The starting design is a 92-residue minibinder that rests two of its helices, the first and the fourth, against a DUF2513 domain-containing protein from an unclassified Pseudovibrio.

Target sequence: MSTLRVHQQLIGKILHFLYERGLSKTDISSRMAQEFYEGTTLEGEKGFATFSDVIDWMEQEGIISIVNNSKALSGSFNHYGVQLTSYGISLIQNQKFEELDKNTIEEVIESSNGEISSEKYGKIGSLIGGIIGGVAQSVG

Starting design: SGKKEQLKIELATLAKLTNDRLKEDKKVEGNLKKIEEIVKEFQDDKLTKEEVKEKLKKELEEIKKKVEDEDDKNFVENQLEFLKDAVNYALQ

Co-folded model of the target and the binder:
């Protein structure tokens, strides 16, 4: 499975995790990596680099905000005060996708009854990446 | 070594963020002061890597027992794992 495909699965899972917390700030740490890796090819992986890269990318693209963080040479990290931005909320609530049967990401989450496959998370992450990258990556 | 100097930076950050988060909780005021002292002792090369790990672990575990807010308990658990991983890496 390609590295980007795994990143897309993690994007979907992180969006779902933060959606359940609404506007509340929450902490995300490297010790949570196994929870997010479950059902992906990273399941059982000891490293945190992929998880960290996705979180950093989501912050860089303005999907989430992070109040503060710490990172160690060990690879361990803590992100404090993580929450969806207004842009991140808009992606989840306002954007309808043909690939989701003309549903929003919120509608997919709510209809799943809490059970979303890694494939579906990957589709969500791919669609988010397409929106953000479509302005920059549509010619590639 | 470069790992020890980096560990000093990482533990100073741990101490600062722990204090910033919990400074309004009077039940842990003493623990926060001890954490600052322990980090200063390590910065002054008065503690080994193993000693600073055990001293900080003790204070953070006491804090975890005293805090009542579940989000604060989770924060302290994150600090404990960060401490363990950071020191263990520096010991290699």
């Amino acid at each position: 499975m390609s590295t980007l495909r795994v990143h897309q699965q993690l994007i979907g899972k992180i969006l779902h995790f933060l959606y359940e917390r609404g506007l509340s700030k929450t902490d995300i740490s490297s010790r949570m990596a196994q929870e997010f890796y479950e059902g992906t090819t990273l399941e059982g992986e000891k490293g945190f680099a992929t998880f960290s890269d996705v979180i950093d990318w989501m912050e860089q693209e303005g999907i989430i905000s992070i109040v503060n963080n710490s990172k160690a040479l060990s690879g361990s990290f803590n992100h404090y005060g993580v929450q969806l931005t207004s842009y991140g909320i808009s992606l989840i609530q306002n954007q309808k996708f043909e690939e989701l049967d003309k549903n929003t990401i919120e509608e997919v989450i709510e209809s799943s009854n809490g059970e979303i496959s890694s494939e579906k998370y990957g589709k969500i992450g791919s669609l988010i990446g397409g929106i953000i990258g479509g302005v920059a990556q549509s010619v590639g | 070594s470069g790992k020890k100097e980096q560990l000093k930076i990482e533990l100073a950050t741990l101490a600062k963020l722990t204090n910033d988060r919990l400074k309004e909780d009077k039940k842990v005021e003493g623990n926060l002061k001890k954490i600052e002292e322990i980090v200063k002792e390590f910065q002054d090369d008065k503690l080994t890597k193993e000693e600073v790990k055990e001293k900080l672990k003790k204070e953070l575990e006491e804090i975890k027992k005293k805090v009542e807010d579940e989000d604060d308990k989770n924060f302290v658990e994150n600090q404990l794992e960060f401490l363990k991983d950071a020191v263990n890496y520096a010991l290699q």

The site consists mostly of strand and loop. Binder helix 1 runs past the target's L73, A72, N68, Y80 and D27, while helix 4 meets S29, R31, Y80 and much of the stretch from S70 to S76. All structures and outcomes here are computed, by comparing predicted complexes, and none is measured. Each variant is judged against the parent sequence, the best design up to that point.

The first variant changes E to K at position 29, and the binder is predicted to grip the target about the same. This helix 2 position makes no lasting contact with the target as either residue, which probably explains why reversing its charge matters so little. The parent sequence is unchanged.

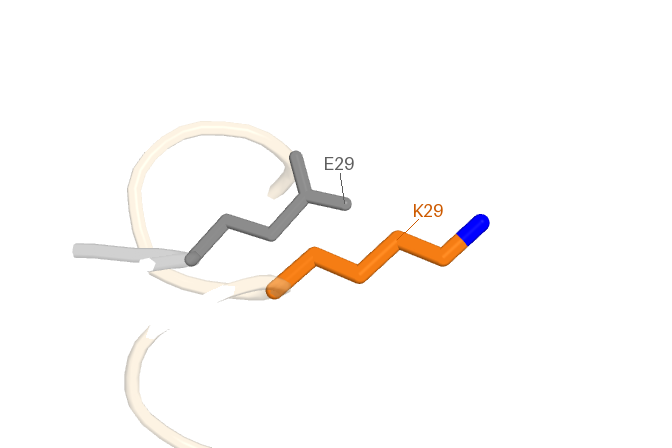
E to K at position 29, with no target residue near enough to draw; close-ups show the old side chain in gray, the new in orange and target residues in blue. Here and below, any dashes link polar atoms that lie close in one sampled model; only those that persist from model to model count as bonds in the text.

With E to I at position 81, in helix 4, the modelled binder holds the target less firmly. Both side chains pack against the target's R31, but isoleucine offers the arginine no opposite charge, and the hydrogen bond from binder D85 to target S76 disappears. Either loss could contribute, and E81 stays.

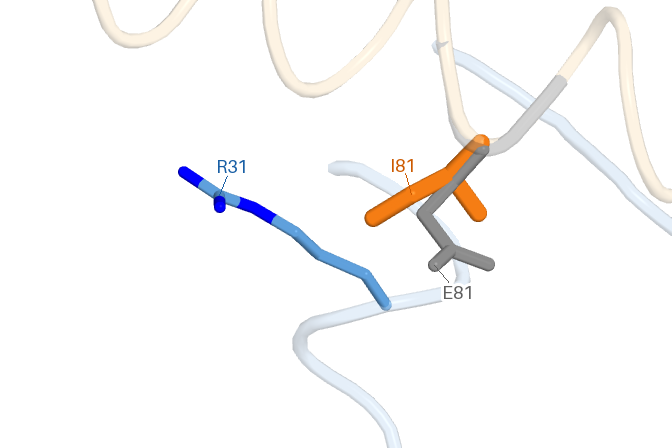
E to I at position 81, with target R31.

With Q to L at position 79, also in helix 4, the prediction is that the binder may well bind less avidly. The glutamine hydrogen-bonds to the target's Y80. Leucine is similar in size but has no polar group, and it only grazes that ring. The mutation is discarded.

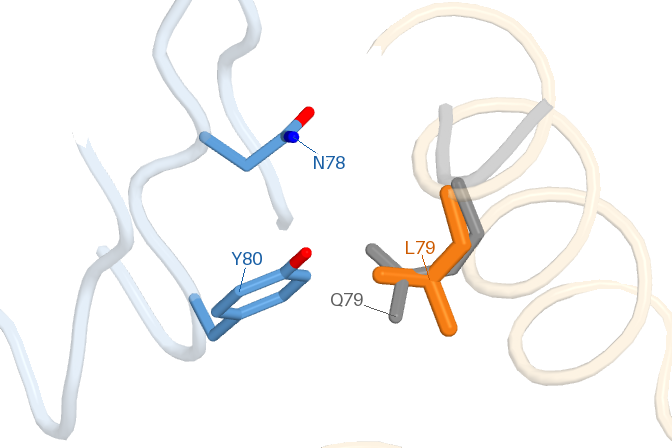
Q to L at position 79, with target N78 and Y80.

With Q to K at position 79, the predicted grip is far worse. The model no longer places the binder reliably, so the lysine's contacts cannot be described. A glutamine amide can both donate and accept hydrogen bonds, whereas lysine only donates and brings a charge, so it may be a poor partner for target Y80. Q79 remains.

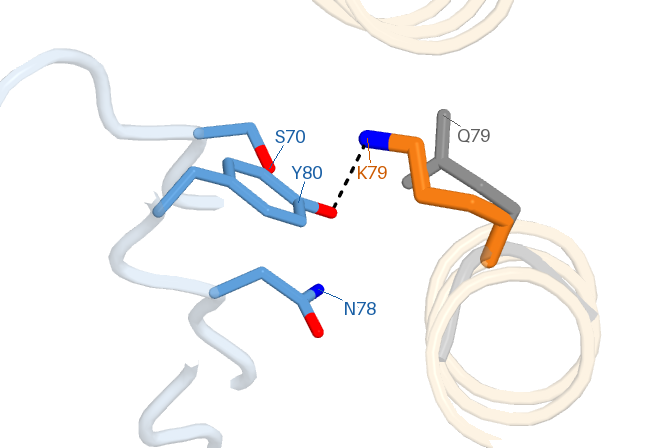
Q to K at position 79, with target S70, N78 and Y80.

Changing Y to M at position 89, near the end of helix 4, loosens the computed hold. Methionine packs on the same target loop residues, L73 and S74, and binder T13 even gains contact with target S70. The contacts do not explain the decline, though a flat, rigid ring may cover this loop better than a flexible chain. The tyrosine is kept.

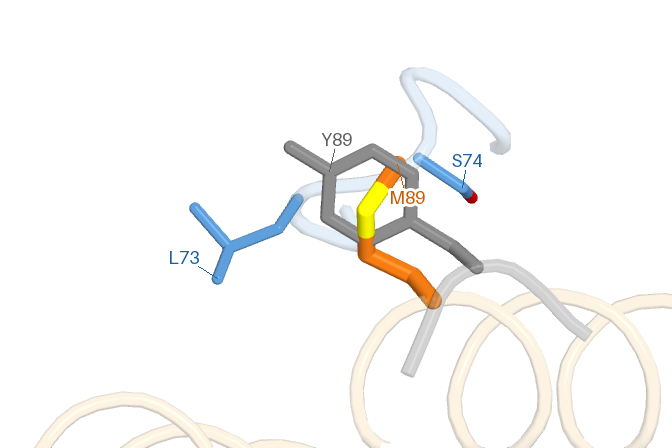
Y to M at position 89, with target L73 and S74.

With E to R at position 10, in helix 1, the binder is expected to bind far less avidly. The glutamate lies against the target's A72 and hydrogen-bonds to the backbone of L73, whereas the arginine variant has no dependable pose. A carboxylate can accept a hydrogen bond from a backbone NH, a role that the longer, positive arginine is unlikely to fill. E10 stays.

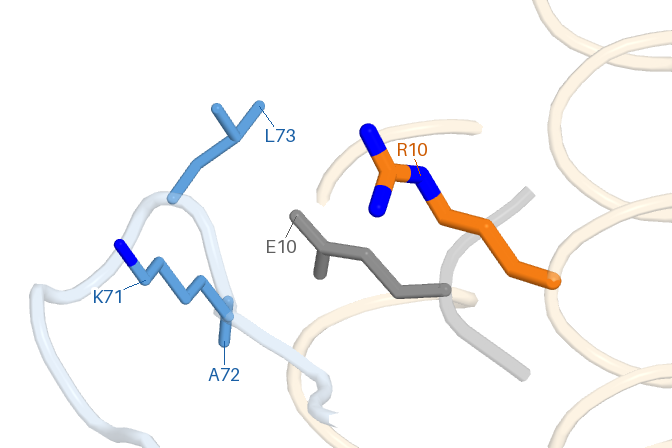
E to R at position 10, with target K71, A72 and L73.

With L to N at position 17, further along helix 1, the binder is predicted to grip the target better. Leucine packs against the target's N68 and Y80. Asparagine keeps the packing on Y80 and forms a hydrogen bond to N68, suggesting that this polar patch rewards an amide more than a purely hydrophobic neighbor. This variant becomes the parent sequence.

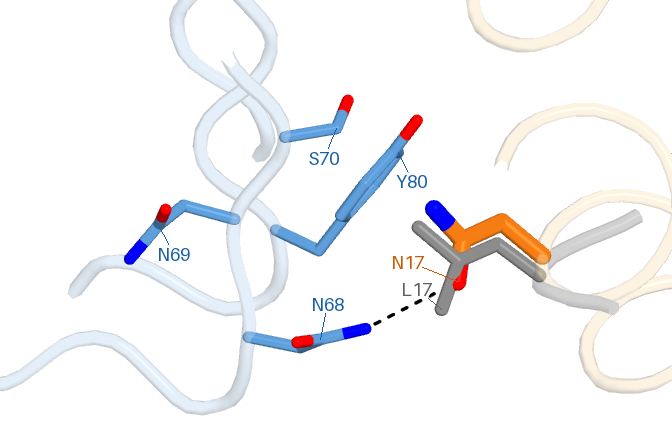
L to N at position 17, with target N68, N69, S70 and Y80.

With K to E at position 65, the modelled binder holds the target just as firmly. Neither residue at this helix 3 position engages the target steadily, so the interface presumably feels little of the charge reversal. The mutation is not carried forward.

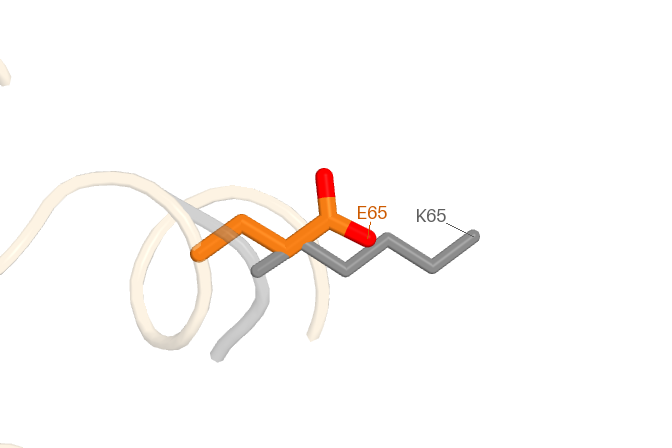
K to E at position 65, with no target residue near enough to draw.

The next variant combines T to S at position 13 with K to Y at position 53, and by prediction it may well bind more avidly. In helix 1, threonine only brushes the target's S70, but serine hydrogen-bonds to it, and binder N17 now does so too. Losing the methyl group may let the hydroxyl turn toward its partner. Position 53, in helix 3, has no stable target contact before or after. The new bonds offer a plausible explanation, but neither mutation is tested alone, so the gain belongs to the pair. Both enter the parent sequence.

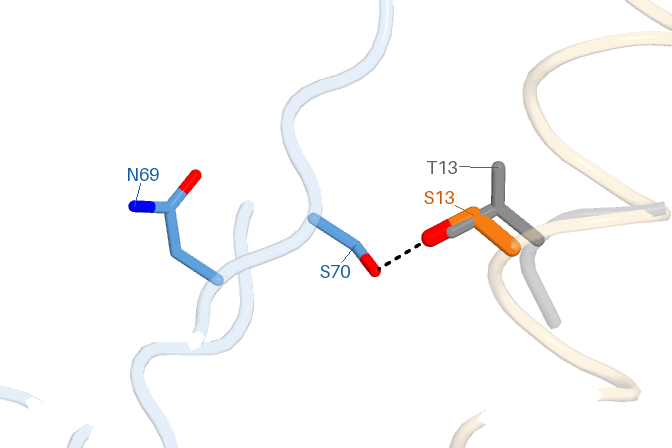
T to S at position 13, with target N69 and S70.

With D to Y at position 72, the computed grip improves. Neither the aspartate nor the tyrosine at this helix 4 position touches the target consistently, so the contacts leave the result unexplained. An indirect effect on the helix is possible. Y72 joins the parent sequence.

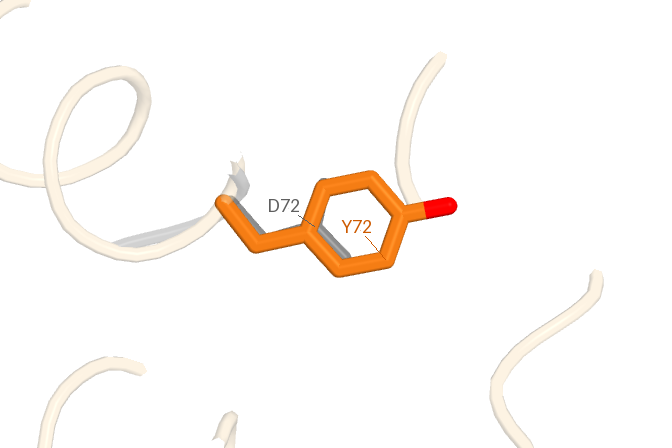
D to Y at position 72, with no target residue near enough to draw.

With R to A at position 21 and F to I at position 75, the binder is predicted to hold the target far less firmly. In helix 1, alanine gives up the arginine's salt bridge to target D27. In helix 4, isoleucine loses the phenylalanine's packing on target Y80 and merely skims D27. A charge pair and an aromatic contact vanish together, so their shares of the loss are unknown. Neither mutation is kept.

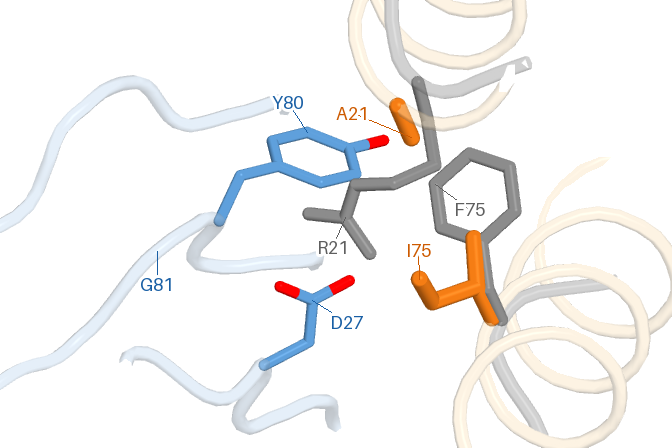
R to A at position 21 and F to I at position 75, with target D27, Y80 and G81.

With S to F at position 13, the binder is expected to bind far less avidly. The hydrogen bond to target S70 gives way to a glancing contact, and binder Q79 stops packing on target Y80. The ring has no hydroxyl to offer, and its bulk probably disturbs the fit nearby. Serine stays.

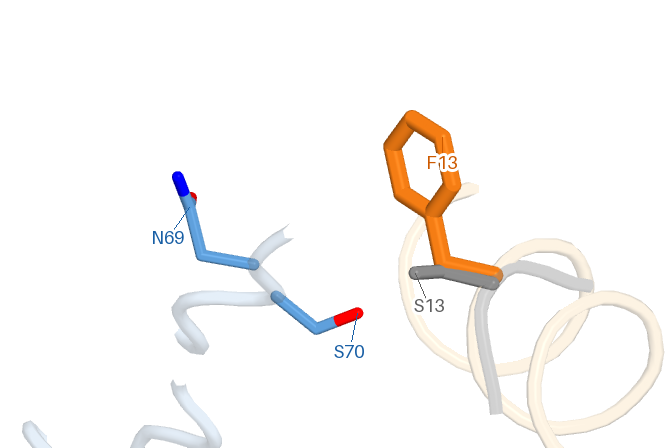
S to F at position 13, with target N69 and S70.

With Q to M at position 79, the modelled grip is far worse. In the current parent sequence, the glutamine hydrogen-bonds to the target's N78 as well as Y80. Methionine packs on both but bonds to neither, and binder F82 loses contact with target F77. Together with the leucine and lysine variants, this suggests that the position needs a neutral amide, and that filling the space is not enough. Q79 is retained.

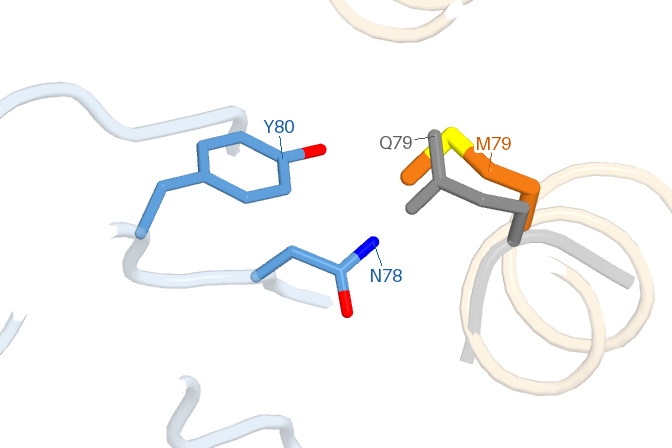
Q to M at position 79, with target N78 and Y80.

Pairing E to K at position 10 with F to W at position 82 gives a far weaker predicted hold, and no trustworthy pose. In the parent sequence, E10 bonds to the backbone of target L73, while F82 in helix 4 nestles against the target's S70, K71, A72, S76 and F77. Lysine may cause the same difficulty as arginine at position 10, and tryptophan may be too large for its site, but the effects cannot be separated. Both mutations are dropped.

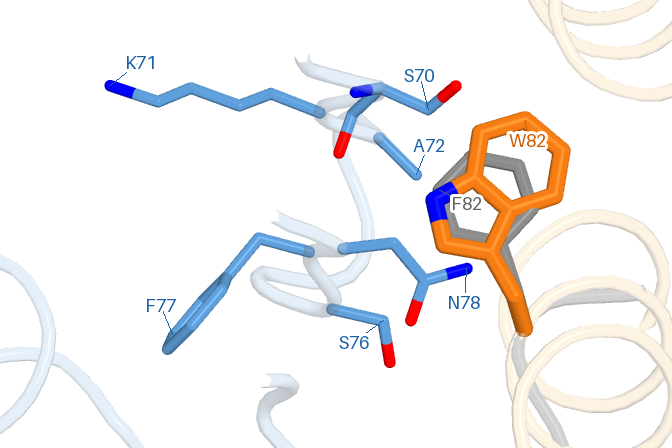
F to W at position 82, with the variant laid onto the earlier design's pose beside target S70, K71, A72, S76, F77 and N78.

With E to Q at position 77 and N to L at position 78, both in helix 4, the binder is computed to bind far less avidly. Q77 scarcely reaches target R31, which E77 packs against. Binder N78 hydrogen-bonds to target S29 and R31, whereas leucine packs on target D27 and makes a backbone hydrogen bond to the target's own N78.

The changes spread along the helix. Binder N74 and Q79 lose their hydrogen bonds to target R31 and N78, respectively, and binder F82 leaves target S76. A new salt bridge from binder E81 to target R31 evidently does not compensate. Disruption of the polar network is the likely cause, though neither mutation is isolated, and the parent sequence stands.

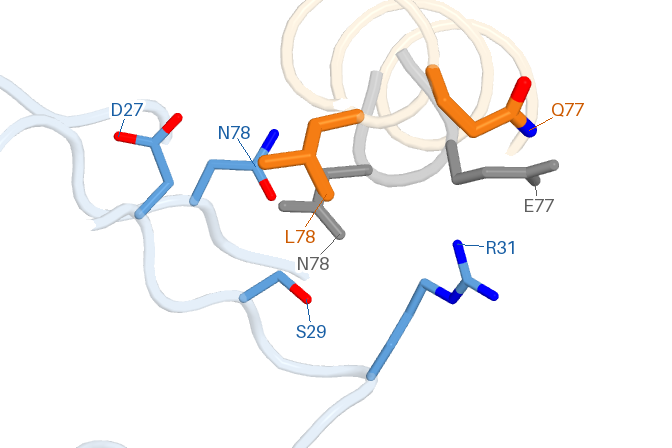
N to L at position 78 and E to Q at position 77, with target D27, S29, R31 and N78.

With E to R at position 77, the binder is predicted to grip the target about the same. The glutamate forms a salt bridge with target R31 in the starting design, but in the parent sequence it only packs there, as arginine also does. Charge therefore seems to matter little at this position. E77 stays.

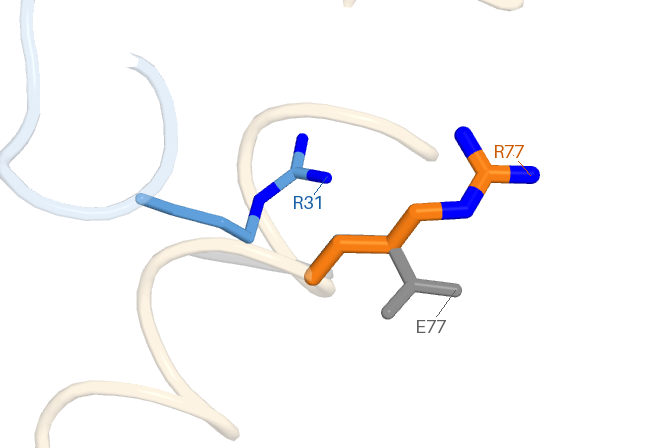
E to R at position 77, with target R31.

The best design carries four mutations: T to S at position 13, L to N at position 17, K to Y at position 53 and D to Y at position 72. Its interface is modelled with confidence, and it is predicted to bind far better than the starting design.

Final design: SGKKEQLKIELASLAKNTNDRLKEDKKVEGNLKKIEEIVKEFQDDKLTKEEVYEKLKKELEEIKKKVEDEDYKNFVENQLEFLKDAVNYALQ

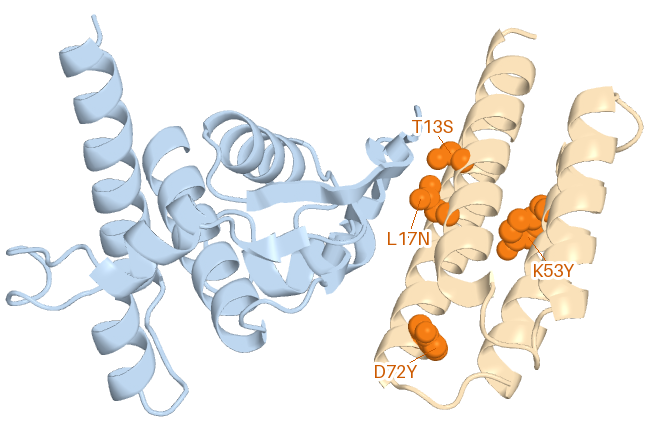
The whole final complex, with the target in pale blue, the binder in pale orange and the side chains that differ from the start as orange spheres.

Against this target, the predictions favor closely matched polar side chains supported by aromatic packing. In binder helix 1, they favor glutamate at position 10 for the backbone of target L73, a small hydroxyl at 13 for S70, and asparagine at 17 for N68. In helix 4, they favor glutamine at 79 for target N78 and Y80, glutamate at 81 beside R31, and tyrosine at 89 over the L73 loop. Tyrosine at 72 also helps, for no evident reason.

Binder R21, F75, N78 and F82 are changed only in paired mutations, so the case for each is less direct, but their salt bridge, hydrogen bonds and ring packing appear worth preserving. Binder positions 29, 65 and 77 tolerate a reversed charge. The predictions argue against positive charge at 10 or 79, a bulky ring at 13, and hydrophobic replacements at 79 or 81, even when the new side chain still touches the same target residues.